Editing a nanobody against a DUF2625 protein

The target was a DUF2625 domain-containing protein from Myxococcaceae.

Target sequence: MRSLEALLETEDPAWPLVREWLGSASNPVEVLPRDEAATGEVLHQLQVTTRSPLGAVAYETGGLLVDGGWLRILGGAGPRMRGNLATWNALGPHPAVASTRGVLLVAHDVVGGFFALDGGALGEGRGGAFYFAPDTLRWEDLGRGYSDLLAFFLGGDLAGFYSAYRAAGWSEAASRLSPDEGFSLHPPLWTAEGKDLTRVSRRPVPMTELLALQLDLARQFDGDES

Starting nanobody, numbered sequentially along the chain: QVQLQESGGGLVQAGGSLRLSCAASGRISYLVSMGWFRKAPGKEREFVAAINLKDGSTYYADSVKGRFAFSRDNAKNTVYLQMNSLKPEDTAVYYCVASPFSGKSRSGLLRGAYWGQGTQVTVSS

The two are predicted to dock like this:
Amino acid sequence: MRSLEALLETEDPAWPLVREWLGSASNPVEVLPRDEAATGEVLHQLQVTTRSPLGAVAYETGGLLVDGGWLRILGGAGPRMRGNLATWNALGPHPAVASTRGVLLVAHDVVGGFFALDGGALGEGRGGAFYFAPDTLRWEDLGRGYSDLLAFFLGGDLAGFYSAYRAAGWSEAASRLSPDEGFSLHPPLWTAEGKDLTRVSRRPVPMTELLALQLDLARQFDGDES
Amino acid sequence: QVQLQESGGGLVQAGGSLRLSCAASGRISYLVSMGWFRKAPGKEREFVAAINLKDGSTYYADSVKGRFAFSRDNAKNTVYLQMNSLKPEDTAVYYCVASPFSGKSRSGLLRGAYWGQGTQVTVSS
Repeated sequence: MRSLEALLETEDPAWPLVREWLGSASNPVEVLPRDEAATGEVLHQLQVTTRSPLGAVAYETGGLLVDGGWLRILGGAGPRMRGNLATWNALGPHPAVASTRGVLLVAHDVVGGFFALDGGALGEGRGGAFYFAPDTLRWEDLGRGYSDLLAFFLGGDLAGFYSAYRAAGWSEAASRLSPDEGFSLHPPLWTAEGKDLTRVSRRPVPMTELLALQLDLARQFDGDES
Repeated sequence: QVQLQESGGGLVQAGGSLRLSCAASGRISYLVSMGWFRKAPGKEREFVAAINLKDGSTYYADSVKGRFAFSRDNAKNTVYLQMNSLKPEDTAVYYCVASPFSGKSRSGLLRGAYWGQGTQVTVSS
């Protein structure tokens, strides 16, 4: 494993570029404070350099809240969001998940969607972004790398992305969640009944509970269909 | 918002050709792909063709491969579909689609996709 000093050593850090993107963002974004004492630990556990936008977000932030907290981009350690790029990827002493297999989780949303970079489990293993969709329980190829995905989060049409499964009042309800929480939806979005969003109720739950349930259900459905 | 303006549809005899065009305007910097779907009476909407705007890769449904070809004009943010050797089975309303995502994942492609109003293509026998 490379030392933290080696991971920070670059003449071309990405943070100034990421900060420029944040300054020109057309979507509402809040940069969460990093834990100054622990900021290097997440970067070291990830083994990425600050030359990349991913490394910059991991080292310089405690995460990013987009669209009033509807979308949460994982960062480093911080007091506002317990889940980070290490904990969601089974790294370090306090993992949020038991394991990850050929993916790197990088963001989640309040309806149980997860964004990941492909390390080989989802596609060609070239770091392309995939979305685990709560309405299909399947990973969907987004055709973007991390930098392009981040740019889409900050300036893209998120209202269009979420139009099929965000009902009136849900954005306001989401703004009251902890960044570590999402909605348990009843009926679930992947059911025929859940397609009528006016009949779907919401209950705050930890995102860890939501991921575990949805991955278990996805595995059961793939077994039934294969 | 992205707006799509389609043109080029019409009536043509079997064996003939048409060229469809689709111009994109609005917040287009985040688009990754553009393409065409078609809907015939009594049939489900079907994929026809797509192009990746970053690398120019093209994808065609088997039913049109070898007969339909993409081209584009980046300066005008316009894609074209040249349709040759048209058959009565090609009769449909053709919809331009633009997406911020890959055309390889159908559910990913359709998530947040923008649609044109459609242009009628009618192939008489």

Every structure and every effect on binding described here came from computation, not from an experiment.

The first trial was Y30N, in the nanobody's CDR1. Y30 lay against target F152, G155 and G156, and its backbone hydrogen-bonded to target R144. Predicted binding was far weaker, and the variant could not be placed reliably on the target. A small, polar asparagine probably could not cover the surface that suited an aromatic ring.

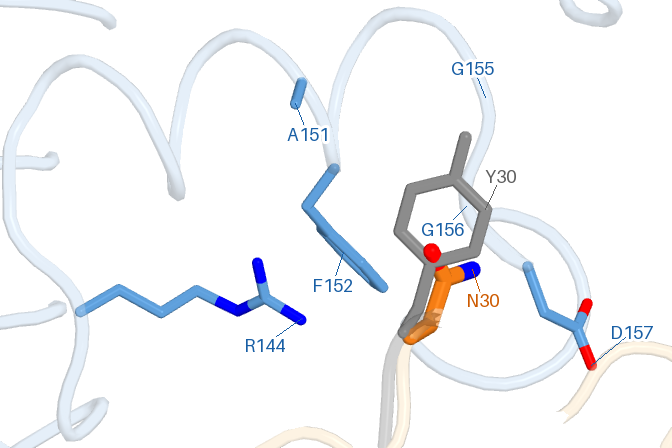
Y30N overlaid on the earlier pose near target R144, F152, G155 and G156, with the old side chain gray, the new one orange and target residues blue. Each close-up shows one of several predicted models, with close polar atoms joined by dashes; a bond that most other predictions lack is treated as absent in the text.

Trial 2 made G112F in CDR3, where the glycine only grazed target G160 and F161. Predicted affinity fell sharply. The new ring rested on target F161, but the nanobody's R111 lost its own packing there, suggesting that the added bulk crowded a useful neighbor.

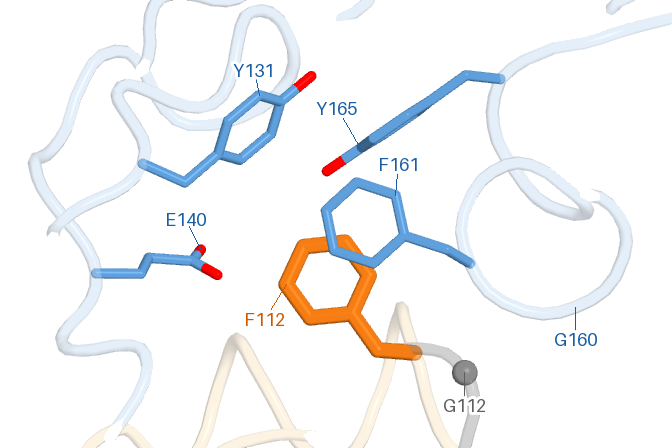
G112F with target Y131, E140, G160, F161 and Y165.

Trial 3 was F101W+S107P, both in CDR3. F101 nestled among target L142, R144, F152 and F161, while S107 touched target E140. The pair ranked lower. W101 reached target L149 but left R144, P107 made no lasting contact, and the nanobody's S102 stopped packing against target D141. Either the larger ring or the rigid proline may have disturbed the loop.

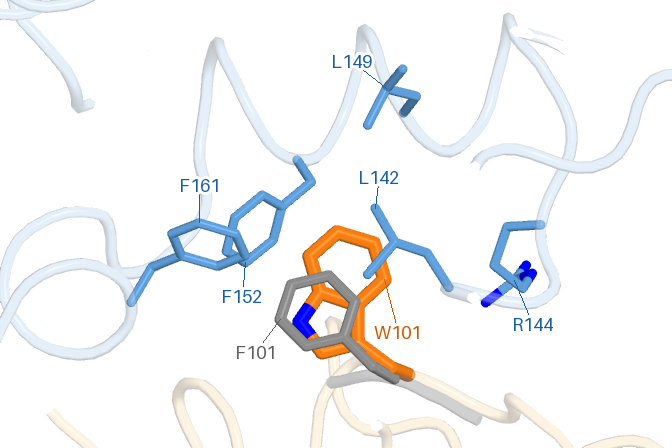
F101W among target L142, R144, L149, F152 and F161.

Trial 4 combined V32L+K54S. V32, in CDR1, leaned on target R144, and K54, in CDR2, formed a salt bridge with target D148. Predicted binding was essentially unchanged, so the baseline stayed. L32 met target G143, the salt bridge disappeared, and S102 again lost its packing on target D141. The edits could have been individually neutral or could have offset each other.

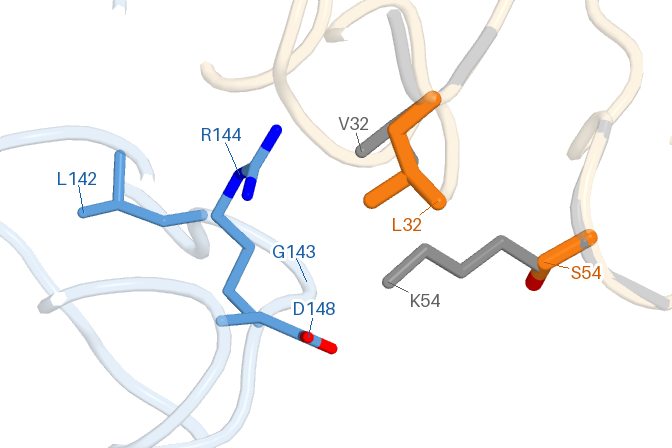
V32L+K54S beside target L142, G143, R144 and D148.

In trial 5 the edit was R111K, in CDR3. R111 formed salt bridges with target D135 and E140, packed against target F161 and Y165, and hydrogen-bonded to that tyrosine. The result was a large predicted loss, with no dependable pose. Lysine kept the positive charge, so the site probably needed arginine's flat guanidinium group, which can engage several partners at once.

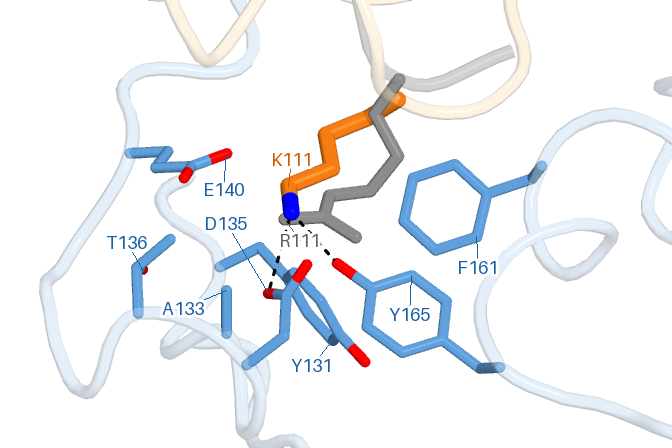
R111K near target D135, E140, F161 and Y165.

Trial 6 tried R27G+R111W, replacing both that arginine and R27 in CDR1, which hydrogen-bonded to the backbone of target G155. The design ranked far lower, and its placement was uncertain. Tryptophan could not form salt bridges, which may have sufficed to explain the drop, but the effect of R27G could not be separated out.

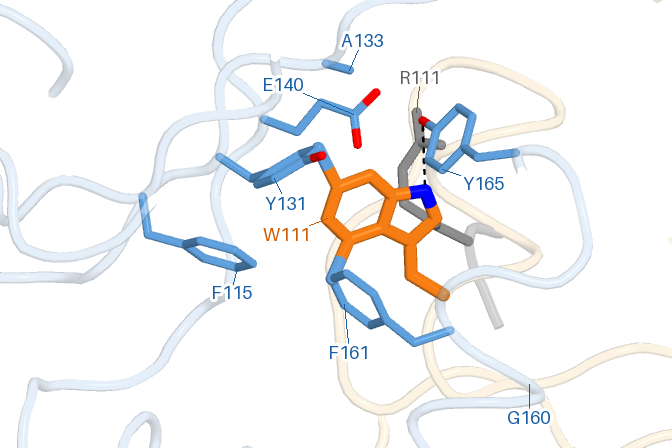
R111W near target Y131, E140, F161 and Y165.

Trial 7 made R111Y alone, again replacing the partner of target D135 and E140. Predicted affinity was far lower, and no convincing pose emerged. A ring with a hydroxyl apparently could not substitute for a positive group facing acidic side chains.

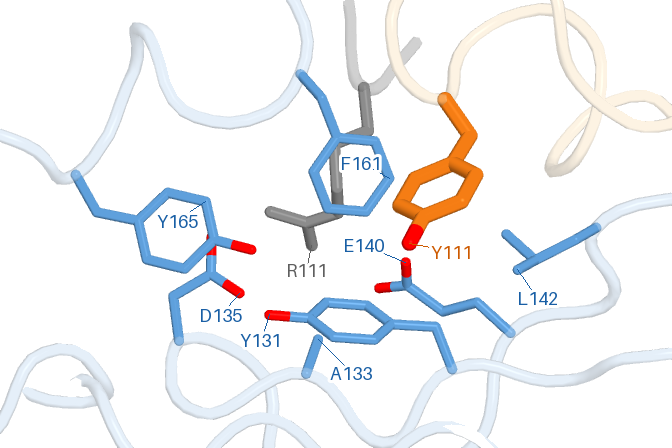
R111Y overlaid on the earlier pose near target D135, E140, F161 and Y165.

Trial 8 took V32L by itself, lengthening the side chain that rested on target R144. Predicted binding was stronger, and this became the baseline. L32 reached target G143, and the nanobody's K104 gained a salt bridge to target E124, although S102 lost its packing on target D141. Leucine probably fitted better against this target loop. In hindsight, K54S seemed to have cancelled that benefit in trial 4, perhaps by removing the bridge to target D148.

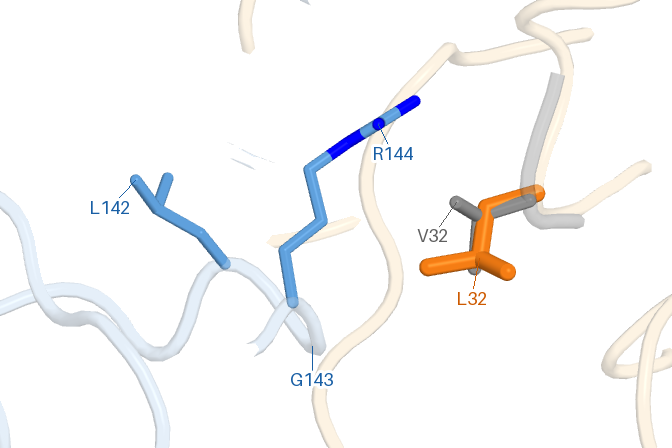
V32L beside target L142, G143 and R144.

Trial 9 introduced Y30W, at the tyrosine covering target F152, G155 and G156. Predicted affinity rose, and the edit joined the baseline. W30 kept those contacts and the backbone hydrogen bond to target R144, and added packing against target A151 and R144. Elsewhere, R111 gained contact with target Y131. Glycines leave the backbone exposed, so a broad ring probably suited this patch, consistent with the loss predicted for asparagine.

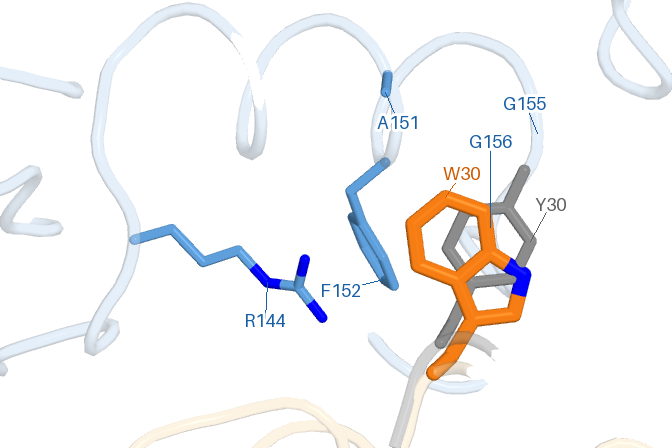
Y30W against target R144, A151, F152, G155 and G156.

Trial 10 tested S105N, at a CDR3 serine with no lasting target contact. It ranked about level with the baseline and was not kept. N105 found no steady partner either, and R111 lost its hydrogen bond to target Y165 at no evident cost.

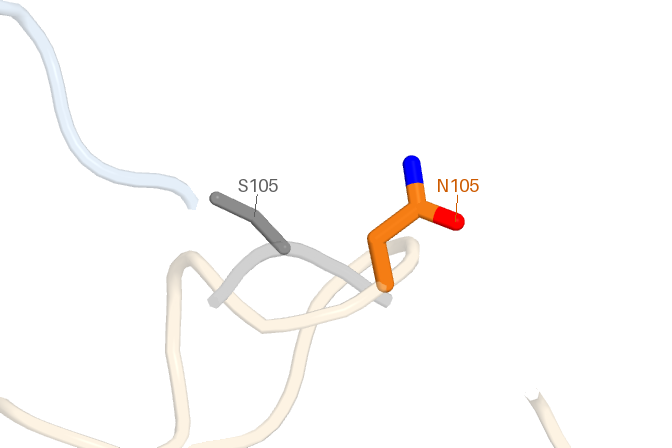
S105N with the old binder overlaid on the new pose and no target residue near enough to draw.

Trial 11 was S33A+S105N. Neither S33, in CDR1, nor S105 touched the target consistently. The pair brought a predicted gain, and both edits entered the baseline. The new residues also stayed off the target, so direct contacts did not explain the result. However, K104 now packed against target E124 and made a backbone hydrogen bond to target D141, whose backbone also bonded to S107. R111 again lost its bond to target Y165. Since S105N alone had changed little, S33A or the combination may have helped position CDR3.

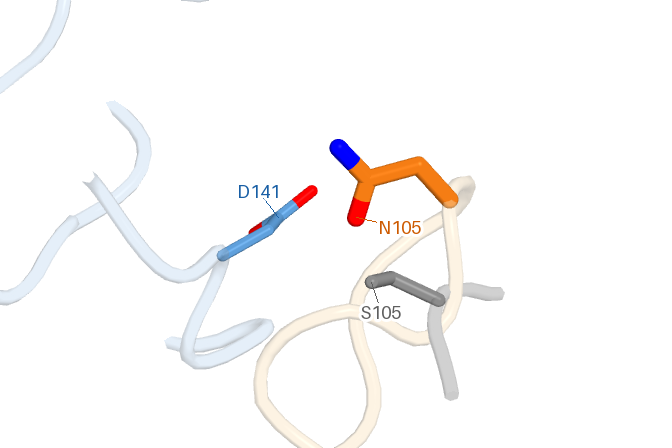
S105N near target D141, with the old binder overlaid on the new pose.

Trial 12 made G112D, at the glycine skimming target G160 and F161. Predicted affinity dropped steeply, and the pose became unreliable. Aspartate and phenylalanine differ greatly, yet both ranked far lower, suggesting that this position had little room for a side chain or needed glycine's backbone flexibility.

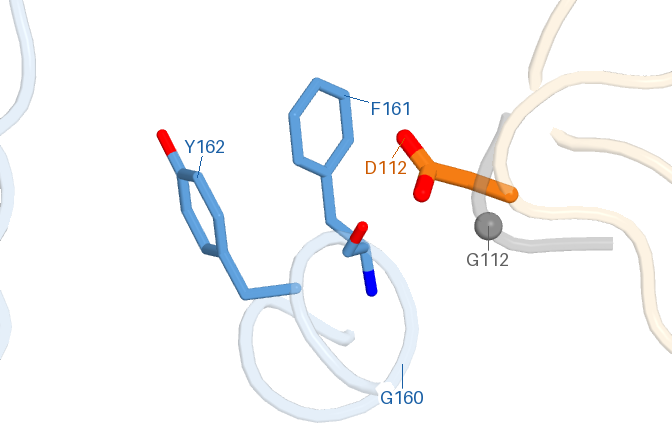
G112D overlaid on the earlier pose beside target G160, F161 and Y162.

Trial 13 paired F101G+G112S, changing the ring lodged among target L142, R144, F152 and F161 and the glycine beside target G160. Predicted binding was much weaker, with no trustworthy placement. Removing the ring probably emptied a largely hydrophobic pocket, but serine may also have been unwelcome at 112, so neither edit could take the blame alone.

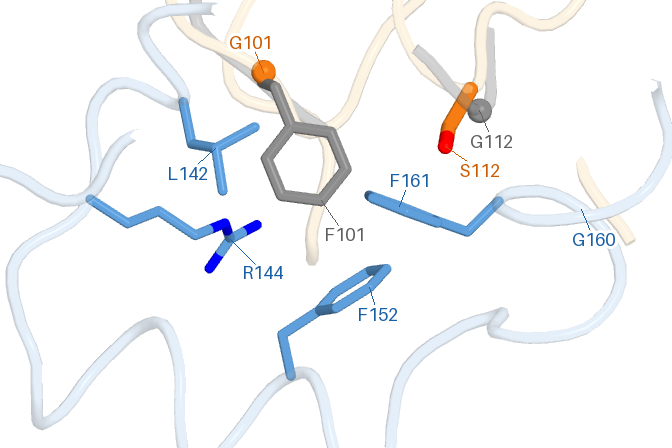
F101G+G112S overlaid on the earlier pose near target L142, R144, F152, G160 and F161.

Trial 14 was G103K+K104G, in CDR3. G103 shared a backbone-to-backbone hydrogen bond with target D141, while K104 bonded to that same residue and formed a salt bridge with target E124. The swap ranked lower. K103 packed against target D141 and G143, but G104 had no steady contact, and the hydrogen bonds to D141 were lost, including that from S107. R111 also left target Y131. Moving the lysine preserved net charge but apparently sacrificed the loop's fit.

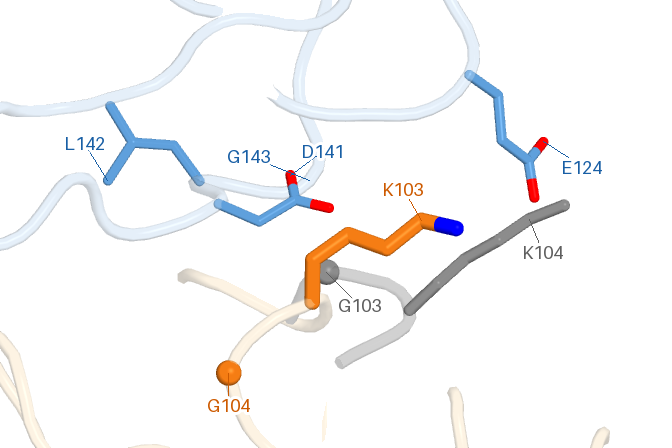
G103K+K104G near target E124, D141, L142 and G143.

The best design overall came from trial 11 and carried Y30W+V32L+S33A+S105N. It ranked far above the start, with a confidently predicted interface.

Final nanobody: QVQLQESGGGLVQAGGSLRLSCAASGRISWLLAMGWFRKAPGKEREFVAAINLKDGSTYYADSVKGRFAFSRDNAKNTVYLQMNSLKPEDTAVYYCVASPFSGKNRSGLLRGAYWGQGTQVTVSS

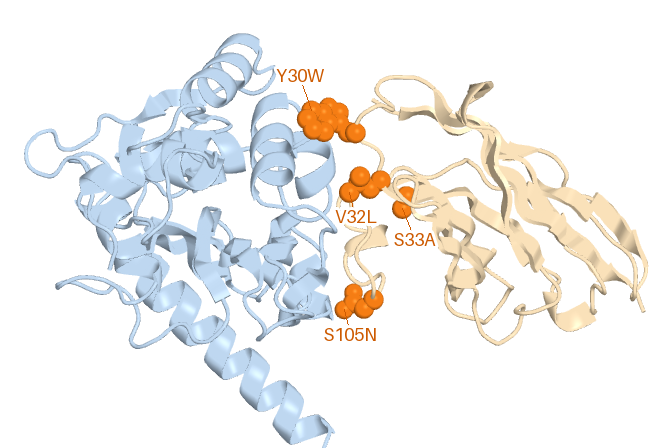
The final complex, with the target pale blue, the nanobody pale orange and the changed side chains as orange spheres.

For this target, the predictions favored a nanobody with a broad aromatic at 30, covering target A151, F152, G155 and G156, and leucine at 32, against target G143 and R144. They favored arginine at 111, bridging target D135 and E140, and glycine beside it at 112. With less certainty, because the edits came in pairs, they supported phenylalanine at 101 in the hydrophobic pocket, lysines at 54 and 104, and glycine at 103, within a CDR3 stretch hydrogen-bonded to target D141 and L142. They argued against a small polar residue at 30, bulk or negative charge at 112, and replacing R111, even with lysine.